Designing an antibody against a YCII-related protein

The target is a YCII-related domain-containing protein from Bacteroidota, or possibly one domain of it.

Target sequence: MNYYILDYITSDNYLEERVKYRKEHLNHATEYFNEGYLILGGAIDSANEAVLVFKADSDKIVKAFAENDPYVKNGLIKSWLVKKWNVVIGD

The binder is an antibody Fv, numbered sequentially along each chain.

Starting sequences: VH: EVQLVQSGAEVKKPGSSVKVSCKASGGTFTTYADSWVRQAPGQGLEWMGVIISALRKLNYAQKFQGRVTITADESTSTAYMELSSLRSEDTAVYYCAREIFDSDVDQSYYWGQGTLVTVSS VL: NFMLTQPHSVSESPGKTVTISCTRSSGKIGYDEVQWYQQRPGSAPTTVIYENDKRPSGVPDRFSGSIDSSSNSASLTISGLKTEDEADYYCQSDDFDLDFGVFGGGTKLTVL

Co-folded model of the target and the binder:
């Protein structure tokens, strides 16, 4: 089991447009949370960035999350990146 | 035909606690938020807190922090609100409200019938 | 946190159109979803508008919700007013992260 950070950089229209997709996005996130993959998720400060933390055997499930996320599919996320997180404290 | 059915009216002494239940029926839901809202006689609606069990999210209005406890039992589709250290100012109708996040649902906001809590000596 | 401010009361004649305003004190109106609730005396609230401008099934299309960014306000518009529309109306918004909810003070609609 590895930890991964999915980093979202939000588009300029994110705050205006997200109400259209919020429920679909939350349902998407809930599915991964219930399966034990998604651990934490939330916006950073003024919501120009969001961070999602995953626990998985590989980054494939994290990339699948991003690729199928209603926010990504509808252009609310300008860019996303998956980073392996070598956790030392907390586990 | 989603329905939220709350427990019955209660009369309480100052300093005691009350626990109000809210049971949902008429649907199967994966993700939903249960909010608790109260209305004192002749007053407006006042938000107390929210629980989203599926996401382990729980928040209280600052005014009630330390006196309110909101819980849920997903197996029975029931939310609970407990208010402790009751005062006469806590006399109100207490409502549960459910926002349903599942896709393809036309009606995503439902209210319980309300529970009158009277706090008197 | 923010406040939602509504007029205390509005009135209008049957068949006419009324608009109830809901002004947000800080942050942009509509970026957090706005709901509108109707409450008749002695009854629980019912939802007439959710997600800024959507109507639940069973709510007549003469009820509509809108956002005006220039005044930083939401509006509930009721056209073709009927006497059964006489009620209290509340606007409400959660923050997007679902950490807290805010209600407006309520507006008493009288149909004369």
């Amino acid at each position: 089991m590895n930890y991964y950070i999915l980093d979202y950089i939000t588009s300029d229209n994110y705050l205006e447009e997200r109400v259209k997709y919020r429920k679909e996005h939350l349902n998407h996130a809930t599915e991964y949370f219930n399966e034990g993959y998604l651990i934490l998720g939330g916006a950073i400060d003024s919501a120009n960035e969001a961070v999602l933390v995953f626990k998985a055997d590989s980054d494939k499930i994290v990339k699948a999350f991003a690729e199928n996320d209603p926010y990504v599919k509808n252009g609310l996320i300008k860019s996303w990146l998956v980073k392996k997180w070598n956790v030392v404290i907390g586990d | 035909e989603v329905q939220l059915v709350q427990s019955g009216a209660e009369v309480k002494k100052p300093g005691s606690s009350v626990k109000v239940s809210c049971k949902a029926s008429g649907g199967t839901f994966t993700t939903y938020a249960d909010s608790w809202v109260r209305q004192a006689p002749g007053q407006g609606l006042e938000w107390m807190g929210v629980i989203i069990s599926a996401l382990r999210k729980l928040n209280y209005a600052q005014k009630f922090q330390g006196r309110v406890t909101i819980t849920a039992d997903e197996s029975t589709s029931t939310a609970y609100m407990e208010l402790s250290s009751l005062r006469s100012e806590d006399t109100a109708v207490y409502y549960c409200a459910r926002e349903i996040f599942d896709s393809d649902v036309d009606q995503s906001y439902y209210w319980g019938q309300g529970t009158l809590v009277t706090v008197s000596s | 946190n923010f406040m939602l401010t509504q007029p205390h009361s509005v009135s209008e004649s049957p068949g006419k159109t009324v608009t109830i305003s809901c002004t947000r004190s800080s942050g942009k109106i509509g970026y957090d979803e706005v709901q509108w609730y109707q409450q008749r005396p002695g009854s629980a609230p019912t939802t007439v508008i959710y997600e800024n401008d959507k109507r639940p099934s069973g709510v007549p299309d003469r009820f509509s919700g809108s956002i005006d960014s220039s005044s930083n306000s939401a509006s509930l518009t009721i056209s073709g007013l009927k006497t059964e529309d006489e009620a209290d109306y509340y606007c409400q918004s959660d923050d997007f992260d679902l950490d807290f909810g805010v209600f407006g003070g309520g507006t008493k609609l009288t149909v004369l």

The site is largely helical. Target Arg18, Arg22 and Lys23 form a basic cluster, with Leu15, Glu16 and Val19 toward one end and Leu26, Asn27, Thr30, Glu31, Phe33 and Asn34 toward the other. All structures and binding outcomes here are computed, not measured. Each round makes swaps in the best design so far, called the parent sequence.

Round 1. The predicted outcome of heavy-chain Leu55Asp + light-chain Leu98Phe is weaker binding. Heavy-chain Leu55 rests against target Thr30, whereas the aspartate lies against target Phe33, and heavy-chain Arg56 loses its contact with that ring. A carboxylate may be a poor partner for this nonpolar surface. Light-chain Phe98 meets target Arg22 more fully than leucine does, but the pair is dropped.

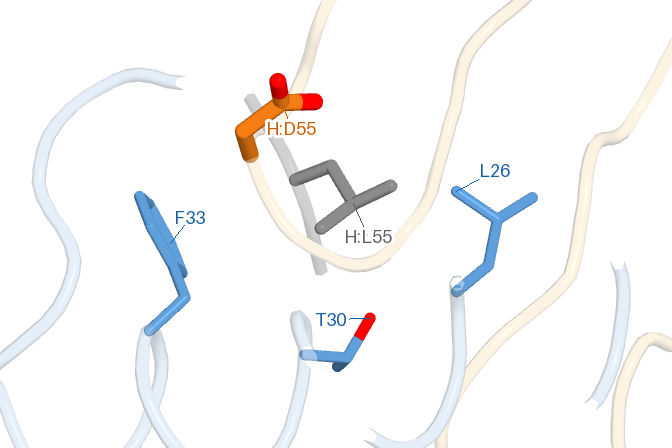
Heavy-chain Leu55Asp, with the old side chain in gray, the new one in orange, and target Leu26, Thr30 and Phe33 in blue. These views use one predicted model apiece and draw its polar contacts as dashes; the text counts only contacts that most of the models share.

Round 2. In our computational screen, heavy-chain Ala54Asn + light-chain Gly30Trp + light-chain Glu51Met is predicted to weaken binding. The asparagine reaches target Asn34, and the tryptophan takes over from light-chain Tyr31 against target Glu16. Methionine, however, cannot keep the salt bridge from light-chain Glu51 to target Lys23, a loss that may outweigh the added packing.

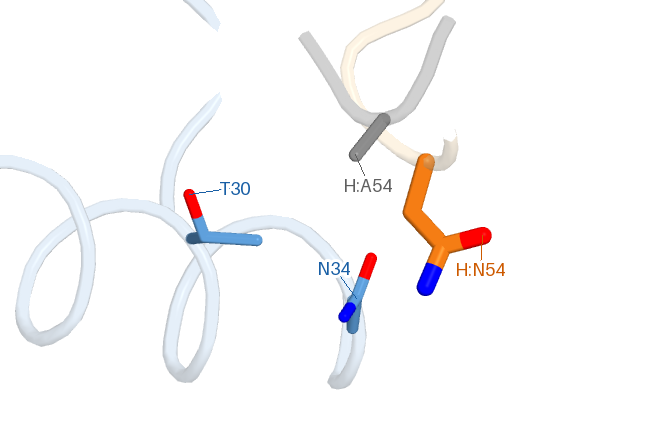
Heavy-chain Ala54Asn beside target Thr30 and Asn34.

Round 3. In the heavy-chain Asp102Gln + light-chain Leu98Tyr variant, predicted recognition of the target is about equal to that of the parent sequence. The glutamine only grazes target Asn27, as the aspartate does. The tyrosine turns a faint contact with target Arg22 into packing and a hydrogen bond, with no evident net benefit, so neither swap is kept.

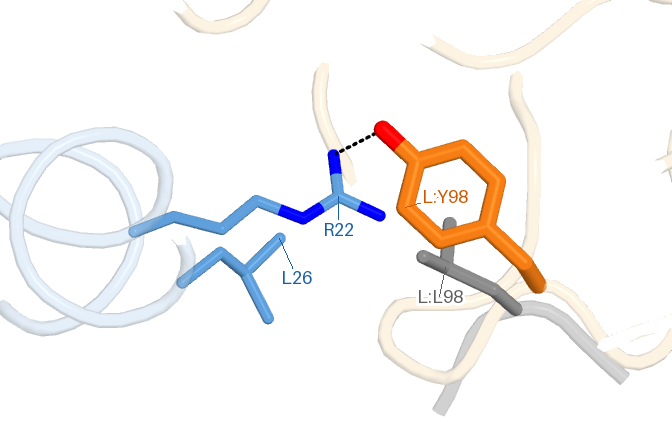
Light-chain Leu98Tyr with target Arg22 and Leu26.

Round 4. Against the parent sequence, heavy-chain Ala54Tyr + heavy-chain Arg56Ser is predicted to make a poorer binder. The tyrosine settles on target Thr30, which alanine only brushes, while heavy-chain Leu55 shifts from there to target Phe33. Serine loses the arginine's contact with Phe33, plausibly because it is too short to reach.

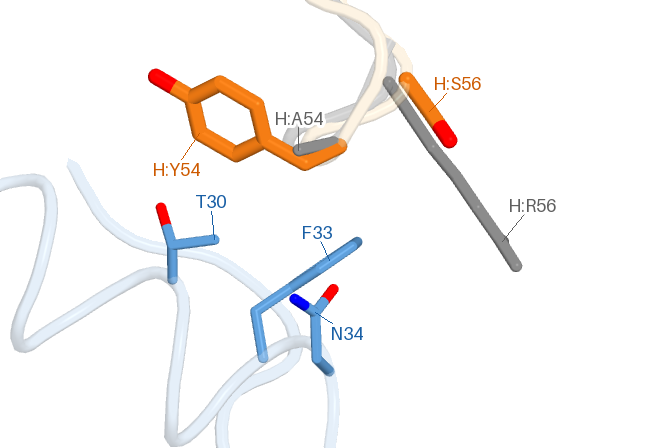
Heavy-chain Ala54Tyr + Arg56Ser near target Thr30, Phe33 and Asn34.

Round 5. For the heavy-chain Thr31Tyr + heavy-chain Leu55Phe + light-chain Tyr50Arg variant, binding is expected to deteriorate. Heavy-chain position 31 trades a hydrogen bond to target Thr30 for packing against it and Leu26. The phenylalanine moves from target Thr30 to Phe33, which heavy-chain Arg56 leaves. Light-chain Asp97 gains a salt bridge to target Arg18, but the new framework arginine sits near target Lys23, where like charges probably repel.

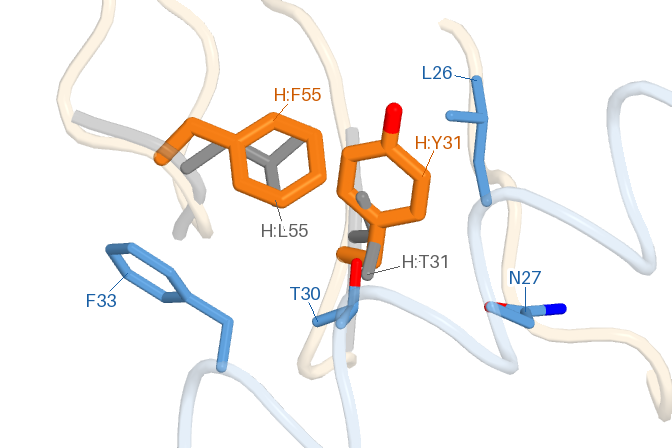
Heavy-chain Thr31Tyr + Leu55Phe with target Leu26, Asn27, Thr30 and Phe33.

Round 6. The computed outcome of heavy-chain Thr31Ala + heavy-chain Phe101Ser + heavy-chain Asp102Gly is a large loss of binding. In the parent sequence, heavy-chain Phe101 lies across target Lys23 and Leu26, and heavy-chain Thr31 hydrogen-bonds to target Thr30. The smaller replacements would presumably give up much of this, but the variant cannot be placed reliably on the target, so its contacts are unknown.

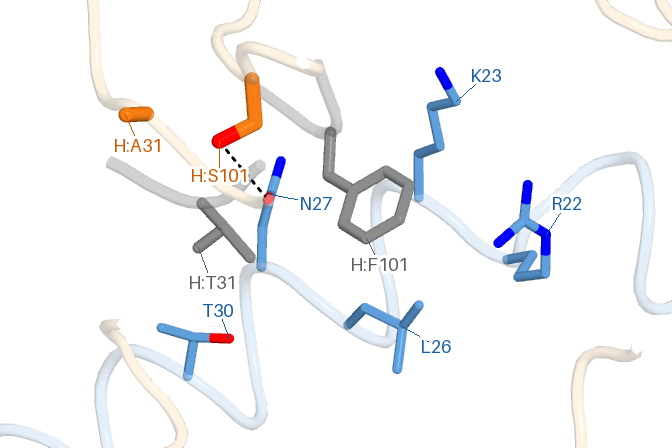
Heavy-chain Phe101Ser + Thr31Ala with target Arg22, Lys23, Leu26, Asn27 and Thr30.

Round 7. Heavy-chain Thr31Ser + heavy-chain Asp102Tyr + light-chain Asp32Tyr is predicted to leave binding essentially unchanged. Serine drops the hydrogen bond to target Thr30, heavy-chain Phe101 loses its backbone bond to target Asn27, and neither tyrosine finds a firm hold. New contacts from heavy-chain Leu55 to target Phe33 and light-chain Asp97 to target Arg18 may compensate. The parent sequence stays.

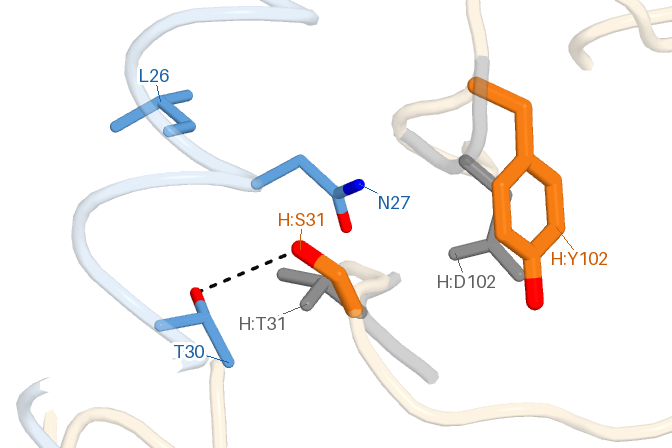
Heavy-chain Thr31Ser + Asp102Tyr near target Leu26, Asn27 and Thr30.

Round 8. In the heavy-chain Phe101Asn + light-chain Tyr31Phe + light-chain Glu33Pro variant, modelled recognition is poorer than in the parent sequence. The asparagine retains the old contacts and adds hydrogen bonds to target Asn27 and the Lys23 backbone, while light-chain Phe31 still covers target Leu15 and Glu16. Proline loses the glutamate's salt bridge to target Arg22. The cost could also come from proline constraining the loop, or from burying a polar amide in place of a ring.

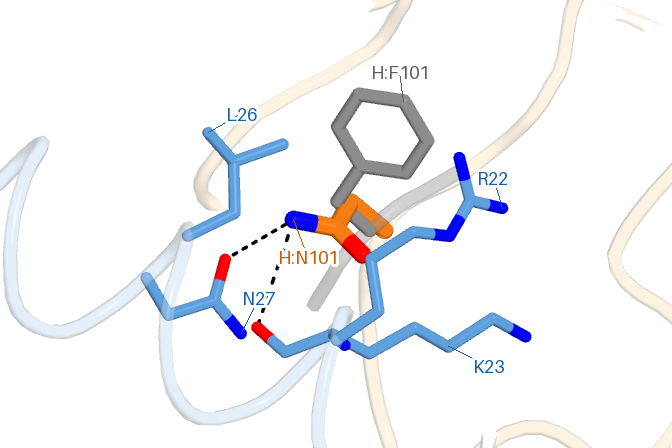
Heavy-chain Phe101Asn among target Arg22, Lys23, Leu26 and Asn27.

Round 9. Against the parent sequence, heavy-chain Thr30Lys + light-chain Glu33Asp is predicted to make a better binder. The contacts do not explain why. The lysine has no settled partner, where threonine skims target Thr30. The aspartate stays on target Val19 but loses the salt bridge to target Arg22, and heavy-chain Ser108 lets go of target Lys23. Both swaps carry forward.

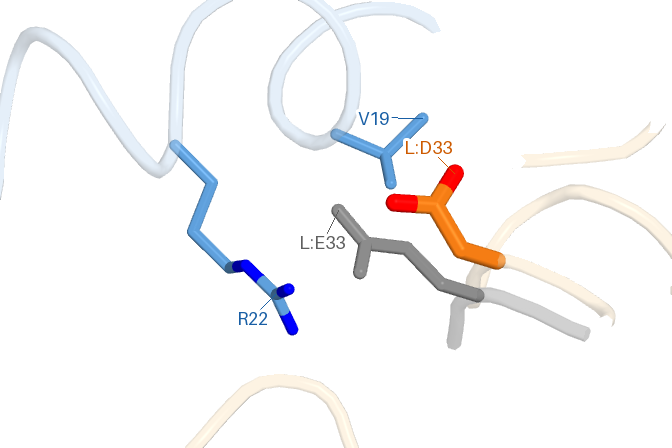
Light-chain Glu33Asp beside target Val19 and Arg22.

Round 10. For the light-chain Asp32Glu + light-chain Gly101Tyr variant, binding is expected to improve. The aspartate merely brushes target Val19, but glutamate, one carbon longer, forms a salt bridge with target Arg18. Light-chain position 101 stays off the target, so any effect there is probably indirect. Light-chain Asp94 also pairs with target Arg22, light-chain Phe96 meets target Val19, and heavy-chain Ser108 regains its hydrogen bond. Both swaps are kept.

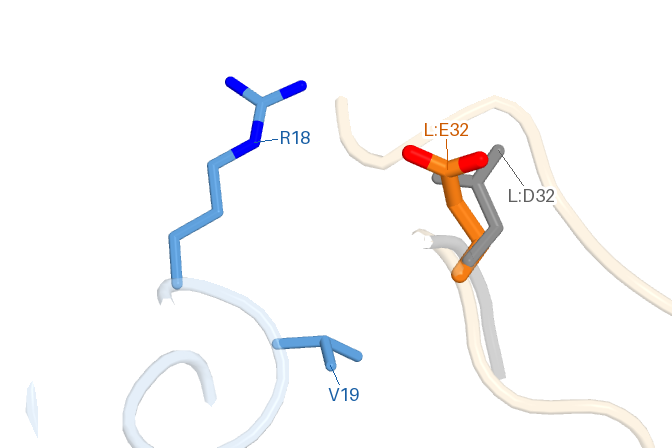
Light-chain Asp32Glu with target Arg18 and Val19.

Round 11. The predicted outcome of heavy-chain Ser103Asp + light-chain Gly30Thr + light-chain Asp33Glu is a gain in binding. Two nearly idle positions find partners, which may account for it: heavy-chain Asp103 forms a salt bridge with target Lys23, and light-chain Thr30 packs against and hydrogen-bonds to target Glu16. The restored light-chain Glu33 remains on target Val19. Target Arg22 now pairs with light-chain Glu32 instead of heavy-chain Glu99 and light-chain Asp94, and packing grows at target Leu26 and Phe33. All three swaps join the parent sequence.

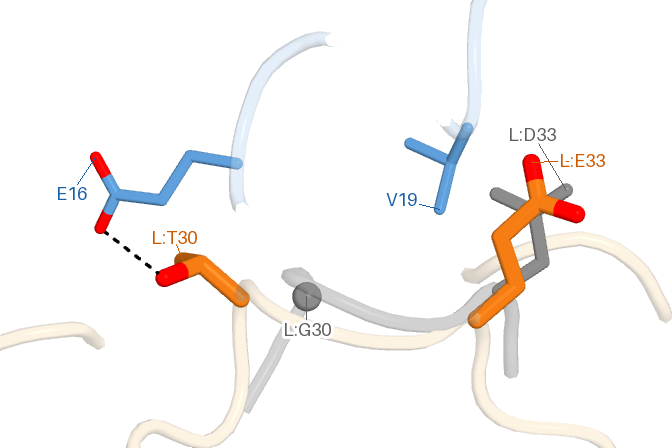
Light-chain Gly30Thr + Asp33Glu near target Glu16 and Val19.

Round 12. In our screen, heavy-chain Lys30Thr + light-chain Thr30Gly is predicted to weaken binding sharply. In the current parent sequence, the lysine lies along target Asn27 and Thr30 and forms a salt bridge with target Glu31. Threonine lacks that reach and charge, while glycine has no side chain to offer target Glu16. The salt bridges from heavy-chain Asp103 to target Lys23 and light-chain Glu32 to target Arg22 also disappear.

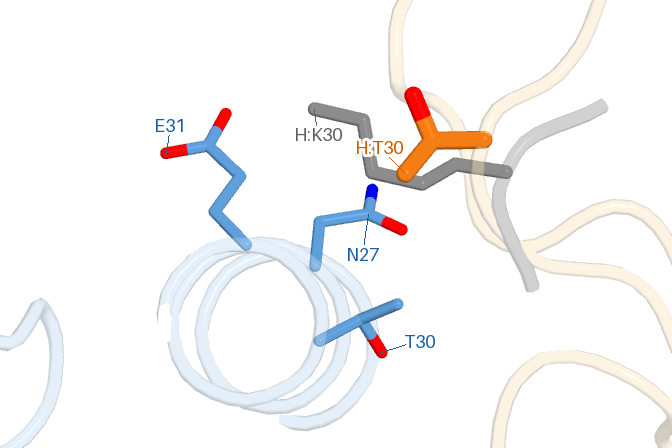
Heavy-chain Lys30Thr with target Asn27, Thr30 and Glu31.

Round 13. In the heavy-chain Lys30Thr + heavy-chain Asp103Ser + light-chain Thr30Gly variant, computed recognition is far poorer than in the parent sequence. The swaps remove links to target Glu31, Lys23 and Glu16, respectively. Since the two position 30 swaps already do badly together, the serine's share is unclear.

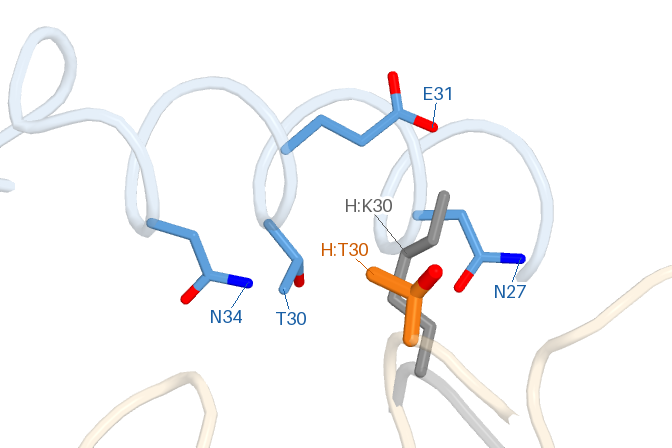
Heavy-chain Lys30Thr alongside target Asn27, Thr30, Glu31 and Asn34.

Round 14. Against the parent sequence, heavy-chain Leu55Thr + heavy-chain Ile100Met is predicted to make a much poorer binder. Leucine spans target Thr30 and Phe33, but the smaller, more polar threonine holds only Phe33. Heavy-chain Lys30 and Arg56 also lose packing on this patch. The methionine, like isoleucine, hardly meets target Lys23, so the loosened patch seems the likelier cause.

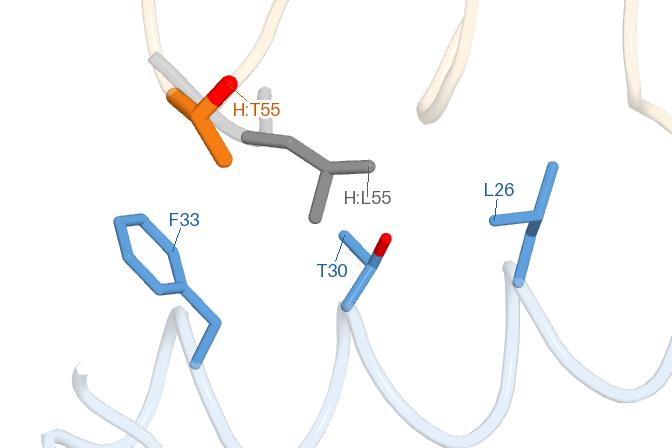
Heavy-chain Leu55Thr near target Leu26, Thr30 and Phe33.

Round 15. For the heavy-chain Leu55Ile + light-chain Thr30Arg + light-chain Asp97Asn variant, binding is expected to deteriorate. Isoleucine keeps target Thr30 but misses Phe33. The arginine replaces a hydrogen bond to target Glu16 with a salt bridge, while the neutral asparagine forfeits one with target Arg18. Bridges from heavy-chain Asp103 to target Lys23 and light-chain Glu32 to target Arg22 break too, suggesting a poor trade overall.

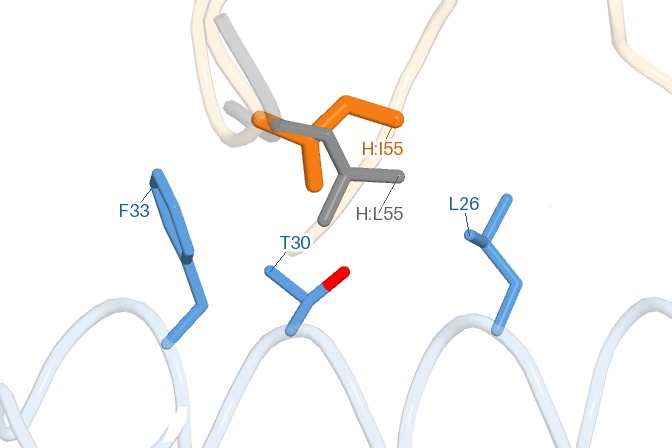
Heavy-chain Leu55Ile with target Leu26, Thr30 and Phe33.

Round 16. The modelled outcome of heavy-chain Asp102Trp + light-chain Glu32Gln is a large loss of binding. The glutamate pairs with both target Arg18 and Arg22, and glutamine, similar in size but uncharged, holds neither. Other binder acids pick up Arg22. The tryptophan makes only glancing contact, and heavy-chain Lys30 and Leu55 lose some packing, so both lost charge and added bulk may contribute.

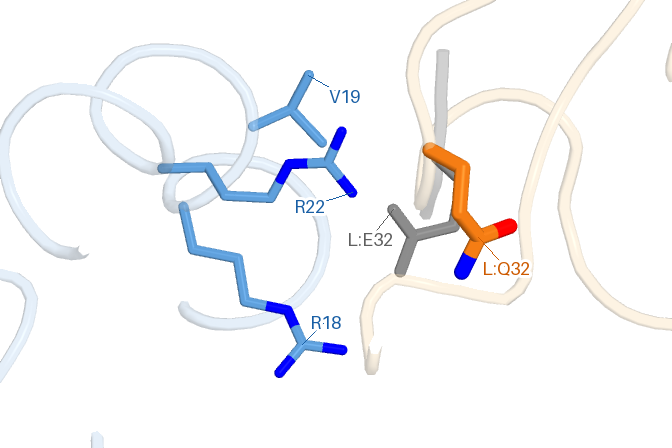
Light-chain Glu32Gln beside target Arg18, Val19 and Arg22.

Round 17. Heavy-chain Asp102Ser + light-chain Asp99Phe + light-chain Phe100Tyr is predicted to strengthen binding. The contacts offer no clear reason. Serine skims target Lys23 just as aspartate does, neither light-chain position engages the target, and light-chain Thr30 even loses its packing on target Glu16. An effect on loop shape is possible. All three swaps carry forward.

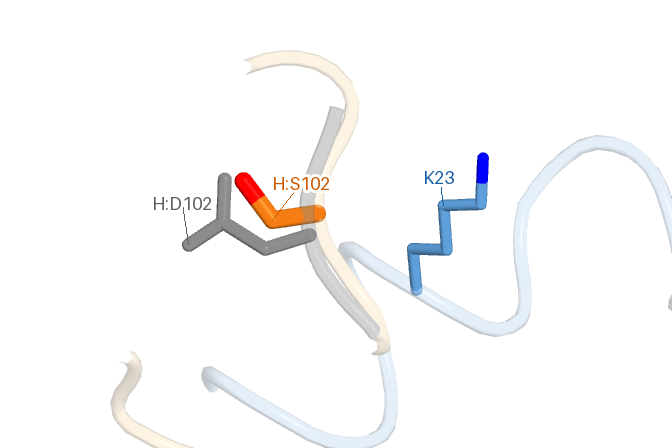
Heavy-chain Asp102Ser near target Lys23.

Round 18. In the heavy-chain Ile52Leu + heavy-chain Glu99Gln + light-chain Asp94Gln variant, predicted recognition roughly matches the parent sequence, which is retained. Neither heavy-chain position has a lasting target contact before or after, and light-chain position 94 gives up only a faint one with target Arg22. Light-chain Lys54 drifts near the like-charged target Lys23. Both acids are probably dispensable because they no longer form salt bridges with the target.

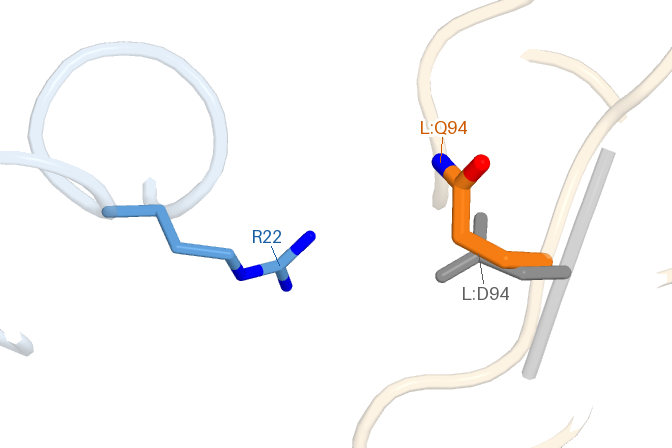
Light-chain Asp94Gln with target Arg22.

The best design comes from round 17. It has a confidently modelled interface and is predicted to bind far better than the start. It carries heavy-chain Thr30Lys + Asp102Ser + Ser103Asp and light-chain Gly30Thr + Asp32Glu + Asp99Phe + Phe100Tyr + Gly101Tyr.

Final sequences: VH: EVQLVQSGAEVKKPGSSVKVSCKASGGTFKTYADSWVRQAPGQGLEWMGVIISALRKLNYAQKFQGRVTITADESTSTAYMELSSLRSEDTAVYYCAREIFSDDVDQSYYWGQGTLVTVSS VL: NFMLTQPHSVSESPGKTVTISCTRSSGKITYEEVQWYQQRPGSAPTTVIYENDKRPSGVPDRFSGSIDSSSNSASLTISGLKTEDEADYYCQSDDFDLFYYVFGGGTKLTVL

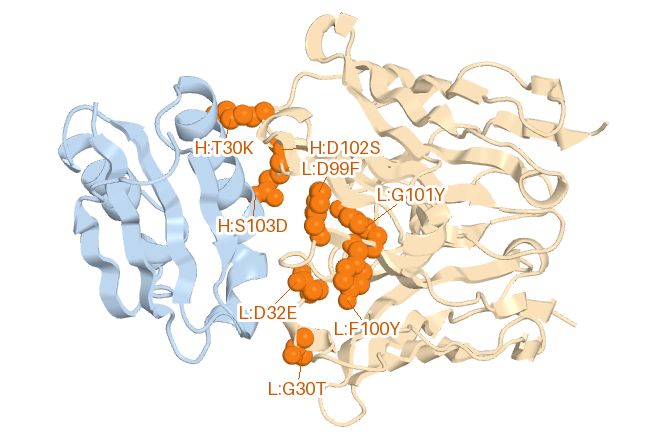
The final complex, with the target pale blue, the binder pale orange, and side chains that differ from the start as orange spheres.

What does this target want? Because the swaps come in groups, each residue's role is an inference. The predictions favor acids that reach the basic cluster: light-chain Asp97 for target Arg18, light-chain Glu32 for target Arg22, and light-chain Glu51 and heavy-chain Asp103 for target Lys23. On the acidic flanks, they favor a long, positive side chain at heavy-chain position 30 for target Glu31, and a hydrogen-bonding threonine at light-chain position 30 for target Glu16.

They also favor aromatic packing along the site, with light-chain Tyr31 on target Leu15 and Glu16, and light-chain Phe96 and heavy-chain Phe101 around target Leu26. Heavy-chain Thr31 supplies hydrogen bonds to target Asn27 and Thr30, while heavy-chain Leu55 spans target Thr30 and Phe33, with heavy-chain Arg56 beside it on the ring.

The predictions argue against neutralizing the acids that hold these salt bridges, adding an arginine beside target Lys23, making heavy-chain Phe101 small and polar, or replacing heavy-chain Leu55, where every variant tried fares worse.